Minibinder design against an Rv3235 family protein

The site on this Rv3235 family protein from Nocardiaceae posed a problem of mixed chemistry. It lay mostly across a sheet of strands, where small and aromatic side chains sat among charged ones, including several arginines. A helical binder of 63 residues had to cover the nonpolar surface without leaving those charges buried and unpaired.

Target sequence, possibly one domain of the protein: MTPGERQASDDAQRGAEHALRLILEVLDRRRATARLGGLFTPTVVESLKTLVNSQPPGQSLGTASLRRVHVSRCAKNSAEVFGTYARGPRIFAVAARLEYRKTARHSGWTVTSVRIR

Starting binder sequence: MKTRKEYEKAYKKQSKIVDKLLARFADAVEKGEVKKFEKKNPNFKKNYVKELSKLDKIYKKLQ

A model of the two together, with the target as the first chain:
Amino acid sequence: MTPGERQASDDAQRGAEHALRLILEVLDRRRATARLGGLFTPTVVESLKTLVNSQPPGQSLGTASLRRVHVSRCAKNSAEVFGTYARGPRIFAVAARLEYRKTARHSGWTVTSVRIR
Amino acid sequence: MKTRKEYEKAYKKQSKIVDKLLARFADAVEKGEVKKFEKKNPNFKKNYVKELSKLDKIYKKLQ
């Protein structure tokens, strides 16, 4: 593995971890959805609002702590990201889809799907 | 022709399918056994993406 390939892989992992941490912060009401910027599509932002209002699974067990993150590249411009997180003694799952998007105002990787289990 | 309630029911059903796939893979992720899981389930990623796409289509009908 070349240095450039290692750097790109490490950057994808850190980006995925960042996206998942933001999601967990929102679910725990430690971050308002308005502070997500352009990293998330409007559809995902609305889904997160709904989850917060309906109380995420295991919320009574404590703050979510991200544990493991796996990035599964599906295509040049698409990746599926899978994470596990703990709330007290329980382990939960989060998944996100990241898609590279180029619009008139923004280009970059954007979260286009989120699931919490 | 489906009503909004019928689409909501379909969405819930499809969500359970996707969530089961997620739970299976997340277990492998937590245990550090992703390579083993992928060897046993070589079509998992394709299937997950397919089922998620079905869910997205139902969601669009609910907007």

All structures, and all gains, losses and ties, were computed estimates rather than measurements. Each design was compared with the baseline, the best binder up to that point, and its substitutions were carried forward only if it ranked better. The starting binder was the first baseline.

Design 1 combined Asp19Glu with Glu38Leu and came out far behind in the prediction. In the binder's first helix, Asp19 had formed a salt bridge with target Arg115 and rested against Arg117, while Glu38 in the second helix only grazed target His70. The variant could not be placed reliably. Glutamate kept the charge at 19, so its extra length may have mattered, but Leu38 could also have been responsible.

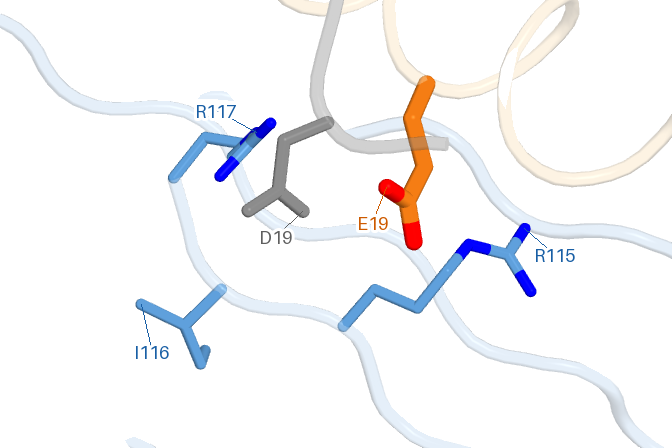
Asp19Glu near target Arg115, Ile116 and Arg117, with the old side chain in gray, the new one in orange and target residues in blue. The close-ups each come from a single predicted structure, whose polar contacts are dashed; the discussion ignores those that don't recur across predictions.

With Val18Gln and Tyr48Arg, design 2 ranked far worse. Val18 had lain against target Arg115, and Tyr48, in the third helix, against target Phe82. No dependable complex emerged. Both substitutions made a contact residue more polar, and one put a positive charge near an arginine-rich surface.

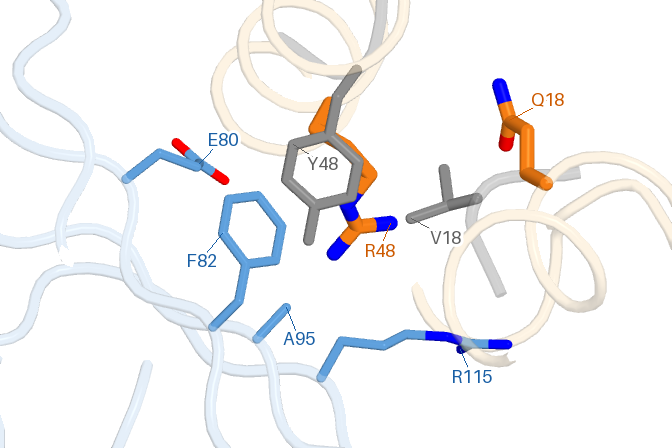
Tyr48Arg and Val18Gln with target Glu80, Phe82, Ala95 and Arg115.

The predicted effect of Ser15Glu and Glu30Asn in design 3 was strongly negative. Ser15 had been at the fringe of target Arg115, but Glu30 had made a salt bridge to target Arg67, hydrogen bonds to Thr84 and the Arg68 backbone, and contact with Ile91. The variant's position was uncertain, though a shorter, neutral asparagine would not be expected to sustain that network.

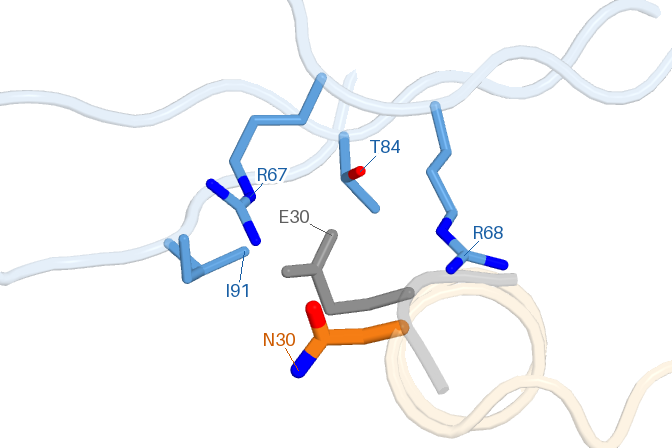
Glu30Asn, overlaid on the earlier pose, with target Arg67, Arg68, Thr84 and Ile91.

Design 4 introduced Glu38Trp and Val49Phe, and the modelled interface improved. Trp38 lay against target Phe82, where the glutamate had only brushed His70. In the third helix, Phe49 kept the valine's contact with target Glu80 and added Phe82, Ala96 and Arg97. The binder also shifted: its Leu22 left target Phe82, Ala93 and Ala95 and met Ile116, while its Phe25 reached Ala93 and its Ala26 reached Arg117. Broader aromatic cover around Phe82 plausibly helped, although the two substitutions could not be credited separately. This became the baseline.

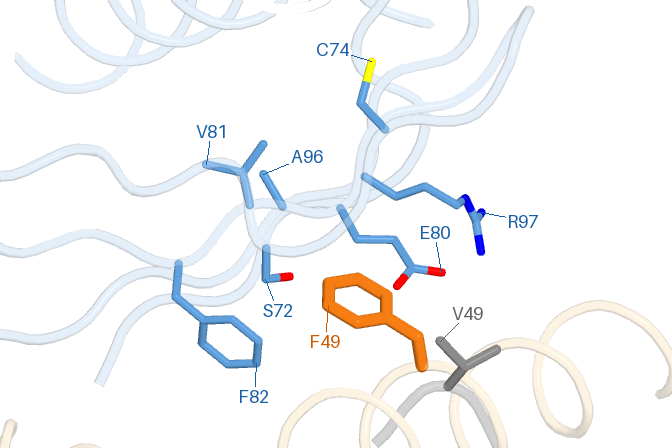
Val49Phe among target Glu80, Phe82, Ala96 and Arg97.

Phe25Leu and Tyr59Trp left design 5 far behind in the prediction, with no trustworthy binding geometry. The first helix's Phe25 had spanned target Phe82 and Ala93, whereas Tyr59, near the binder's end, had scarcely reached target Thr43. Losing the ring at the more engaged position seemed the likelier cause.

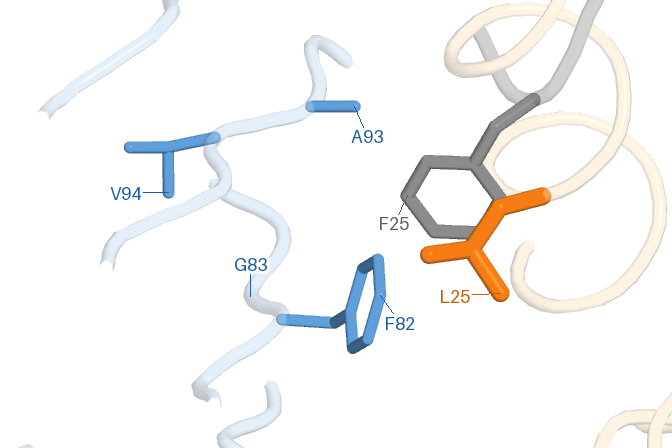
Phe25Leu beside target Phe82, Gly83, Ala93 and Val94.

Design 6, carrying Phe49Leu and Asp56Tyr, ranked far worse. It removed the ring that had covered target Glu80, Phe82, Ala96 and Arg97, along with the third-helix carboxylate that now paired with Arg97. The complex was not modelled with confidence, and either loss could have accounted for that.

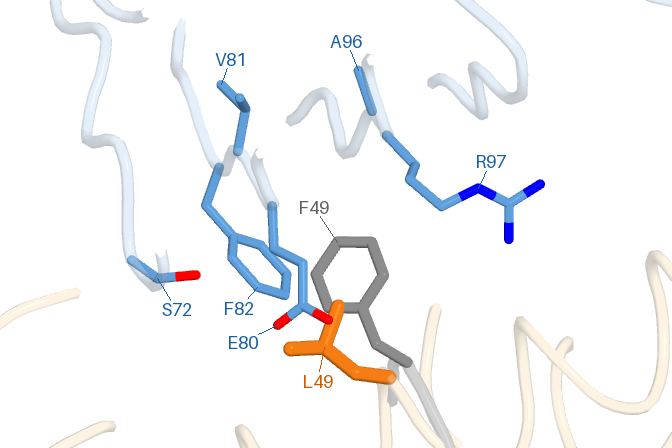
Phe49Leu, overlaid on the earlier pose, with target Glu80, Phe82, Ala96 and Arg97.

In design 7, Val18Glu and Leu52Glu made the modelled interface deteriorate sharply. Val18 had touched target Arg115, and Leu52 in the third helix had lightly approached target Arg97, Ser113 and Arg115. Acids might seem natural partners for these arginines, yet no reliable arrangement resulted. The nonpolar residues may have suited the arginines' hydrocarbon stems or supported the binder's own fold.

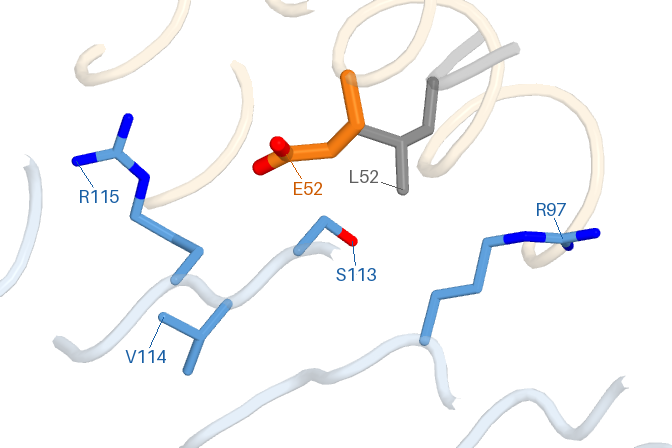
Leu52Glu near target Arg97, Ser113 and Arg115.

Design 8 paired Asp19Leu with Ala23Asn, and the predicted effect was strongly negative. Ala23, in the first helix, had sat against target Arg117, and Asp19 had paired with target Arg115. The new contacts could not be determined, but leucine had no way to replace the salt bridge.

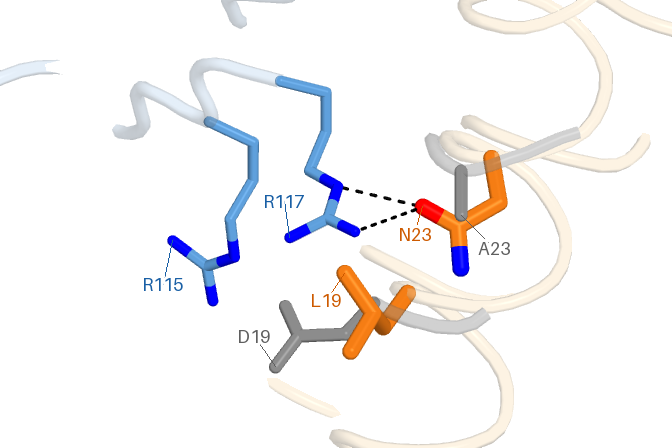
Asp19Leu and Ala23Asn with target Arg115 and Arg117.

Leu22Phe and Lys45His put design 9 ahead in the prediction. Phe22 retained the leucine's contacts with target Arg115, Ile116 and Arg117 and extended over Ala93, Val94 and Ala95, where the small alanines presumably left room for a ring. In the third helix, His45 stayed against target Ser72 and Phe82 but gave up the lysine's hydrogen bond to His70. Binder Asp27 gained a salt bridge to target Arg117 as Ala23 drew away from it, and binder Leu52 settled against target Arg97 and Ser113. The wider reach of Phe22 was a plausible, though not isolated, explanation. Both substitutions entered the baseline.

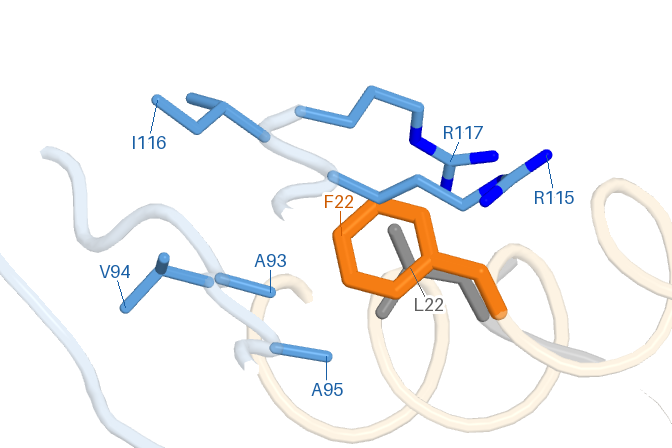
Leu22Phe with target Ala93 to Ala95 and Arg115 to Arg117.

Design 10, with Asp19Arg and Tyr48Ala, ranked far worse and had no well-defined placement. The first substitution put a like charge where the salt bridge to target Arg115 had been. The second removed a ring that lay against target Phe82, Ala95 and Arg115. Repulsion and lost packing were both credible causes.

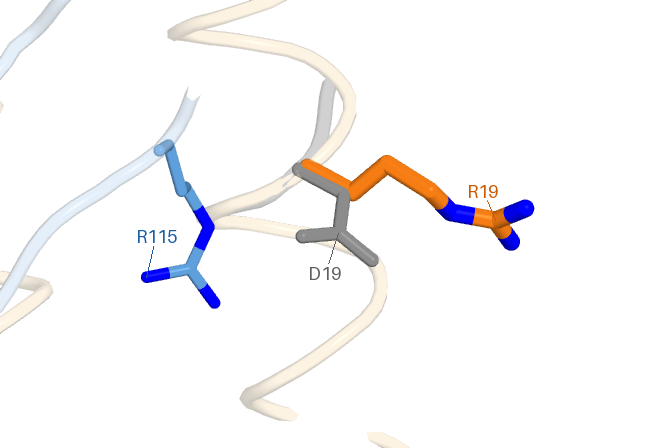
Asp19Arg, overlaid on the earlier pose, with target Arg115.

The modelled interface deteriorated greatly with Phe22Lys and Val29Met in design 11. Phe22 had bridged two target strands, and Val29, further along the first helix, had fitted against target Thr84, Ile91, Phe92 and Ala93. No credible complex was obtained. Lysine probably suited a nonpolar patch bordered by arginines poorly, and methionine may have crowded the valine's place.

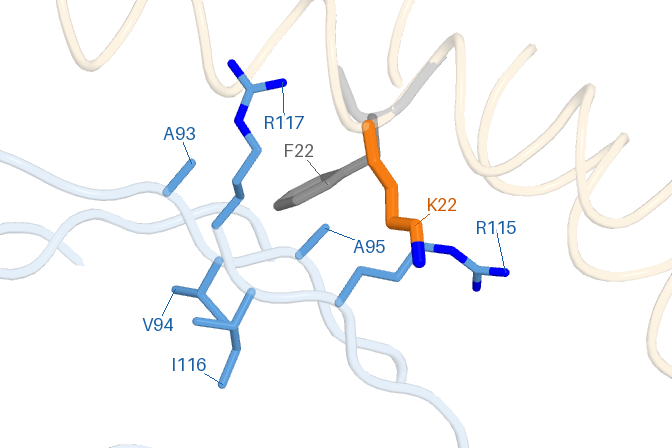
Phe22Lys, overlaid on the earlier pose, with target Ala93 to Ala95 and Arg115 to Arg117.

Design 12 contained Phe25Met and Asp56Asn and fell far behind in the prediction. Its docking was unresolved. Methionine was nonpolar but lacked the flat face that Phe25 had offered target Phe82 and Ala93, while asparagine lacked the charge that Asp56 had offered target Arg97. Two mild-looking changes were thus costly in combination.

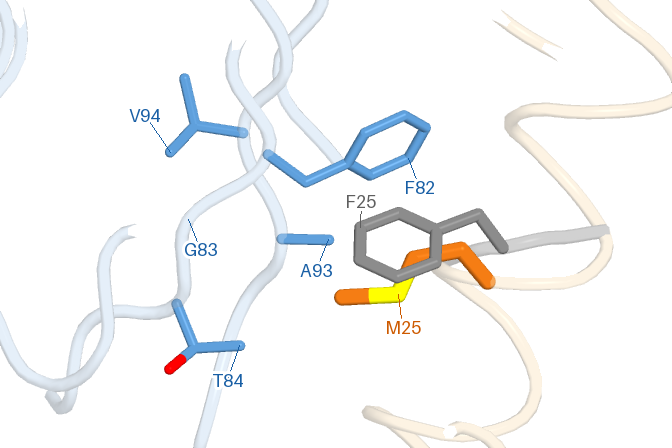
Phe25Met beside target Phe82, Thr84 and Ala93.

For design 13, the predicted effect of Ala23Gln and His45Gln was strongly negative. Gln23 formed a hydrogen bond to target Arg117, which alanine had hardly reached, and Gln45 added one to target His70 while keeping the contacts with Ser72 and Phe82. However, binder Asp27 lost its salt bridge to Arg117. Gln23 may have competed for that arginine, but the contacts did not fully explain so large a drop.

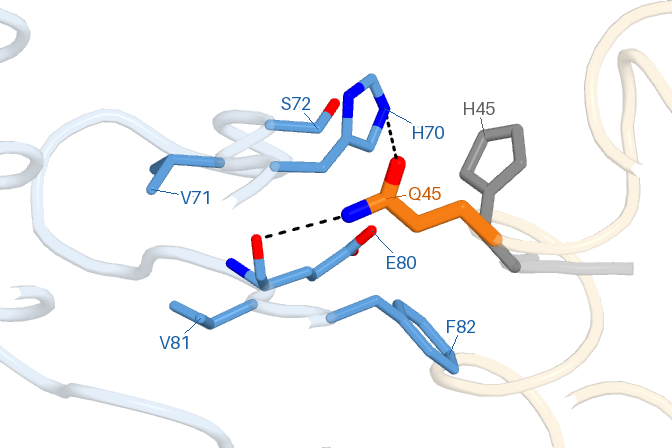
His45Gln among target His70, Ser72 and Phe82.

Design 14, bearing Val18Ala and Tyr48Leu, ranked worse. Ala18 lost the valine's contact with target Arg115 and made no other steady one. Leu48 kept target Phe82 but not Ala95 or Arg115. Binder Leu52 parted from target Arg97 and Ser113, and Asp56 lost its salt bridge. New contacts from binder Glu30, Trp38 and His45 to target Arg90, His70 and Arg73, respectively, did not compensate. The smaller side chains apparently left the area around Arg115 less well covered.

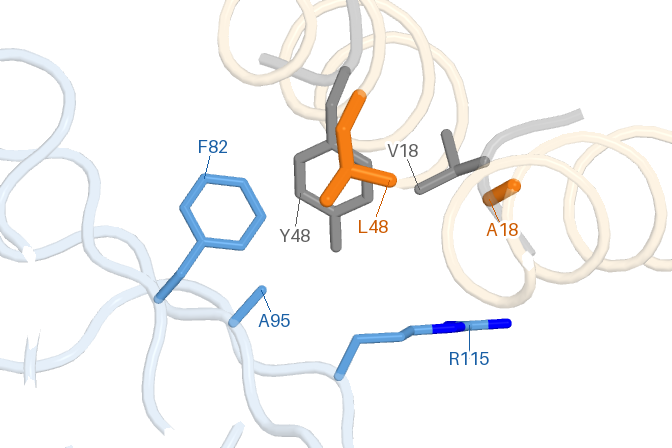
Tyr48Leu and Val18Ala with target Phe82, Ala95 and Arg115.

Phe25Gln and Phe49Arg, in design 15, caused a steep deterioration of the modelled interface. Both rings had touched target Phe82, and without them the binder found no convincing position. Arg49 might have paired with target Glu80, but it would also have been close to Arg97, and neither polar replacement was likely to reproduce the aromatic packing.

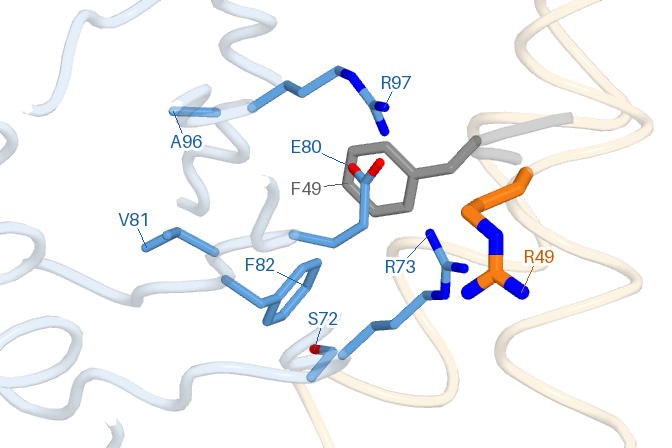
Phe49Arg near target Glu80, Phe82 and Arg97.

Design 16 combined Phe22Val with Phe25Leu and came out far behind in the prediction. The two first-helix rings had together covered the sheet from target Phe82 across Ala93 to Arg117. The variant remained nonpolar at both positions yet could not be docked with confidence, suggesting that size and shape mattered as well as hydrophobicity.

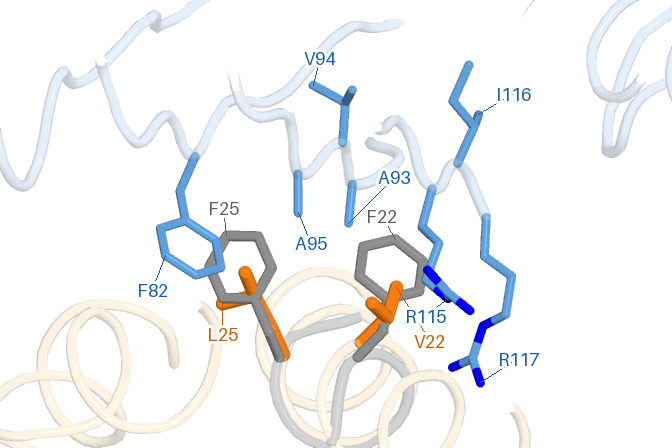
Phe22Val and Phe25Leu, overlaid on the earlier pose, with target Phe82, Ala93, Ala95 and Arg115 to Arg117.

With Phe22Arg and Leu52Ile, design 17 ranked far worse, and its orientation on the target was uncertain. Like lysine before it, Arg22 would have brought positive charge between target Arg115 and Arg117. That seemed the more disruptive change, although the branching of isoleucine could have disturbed the fit of Leu52 against target Arg97 and Ser113.

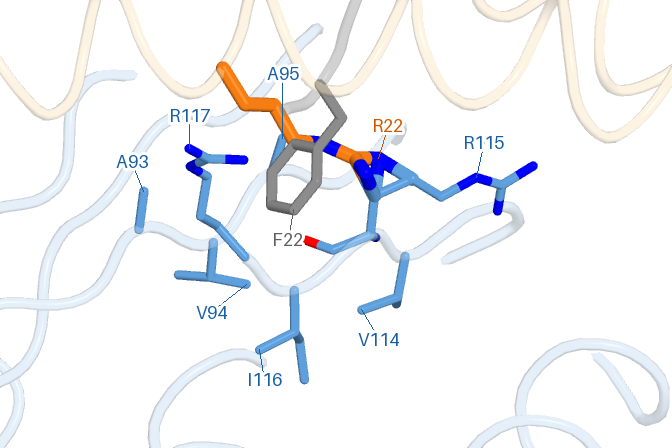
Phe22Arg with target Ala93 to Ala95 and Arg115 to Arg117.

Design 18 brought in Ala23Asn and Phe49Trp, and the predicted effect was positive. Asn23 hydrogen-bonded to target Arg117 and, unlike the longer Gln23, left the Asp27 salt bridge intact. Trp49 kept target Glu80, traded its other packing for Cys74, and made a backbone hydrogen bond with Arg97. Binder Ser53 also hydrogen-bonded to Arg97, Trp38 reached target His70 and Tyr48 reached Glu80, while His45 left Phe82 and Tyr48 left Ala95. The added polar contacts may have supplied the gain, and both substitutions were kept. In hindsight, Asp19Leu looked the likelier problem in design 8, although the baseline had differed.

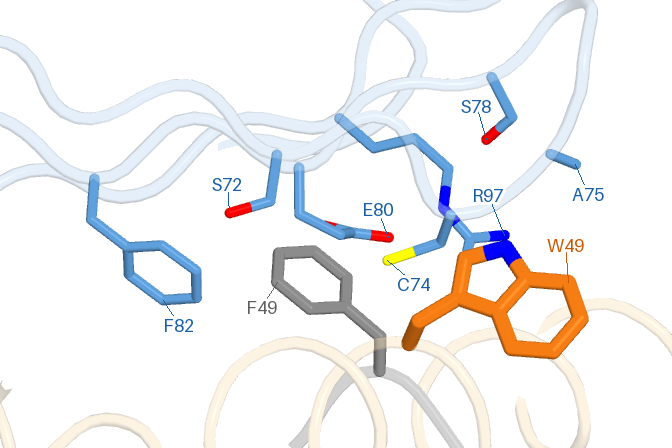
Phe49Trp among target Cys74, Glu80, Phe82 and Arg97.

Design 18 was the best overall, with a confidently predicted interface and a far better ranking than the starting binder. It differed from the start by Leu22Phe, Ala23Asn, Glu38Trp, Lys45His and Val49Trp.

Final binder sequence: MKTRKEYEKAYKKQSKIVDKLFNRFADAVEKGEVKKFWKKNPNFHKNYWKELSKLDKIYKKLQ

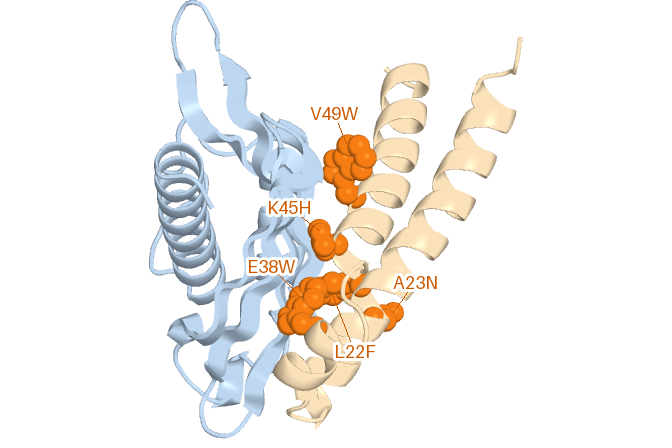
The whole final complex, with the target in pale blue, the binder in pale orange and side chains that differ from the start as orange spheres.

The predictions favored a binder with an aromatic center: Phe22 over target Ala93 to Ala95 and the neighboring strand, Phe25, Trp38, Phe44 and Tyr48 around target Phe82, and a large ring at 49 beside target Glu80. Aliphatic side chains completed the cover, with Val18 against target Arg115, Val29 by Ile91 and Ala93, and Leu52 by Arg97. The favored polar partners were Asp19 for target Arg115, Asn23, Asp27 and Glu30 for Arg117, and Ser53 for Arg97.

Because substitutions always came in pairs, these preferences remained inferences. The predictions argued against smaller or polar replacements for the rings at binder positions 22, 25, 48 and 49, against positive charge facing the target's arginines, and against replacing Asp19 or trading Val18 and Leu52 for acids. They favored adding a hydrogen bond where the existing salt bridges and packing could largely stay in place.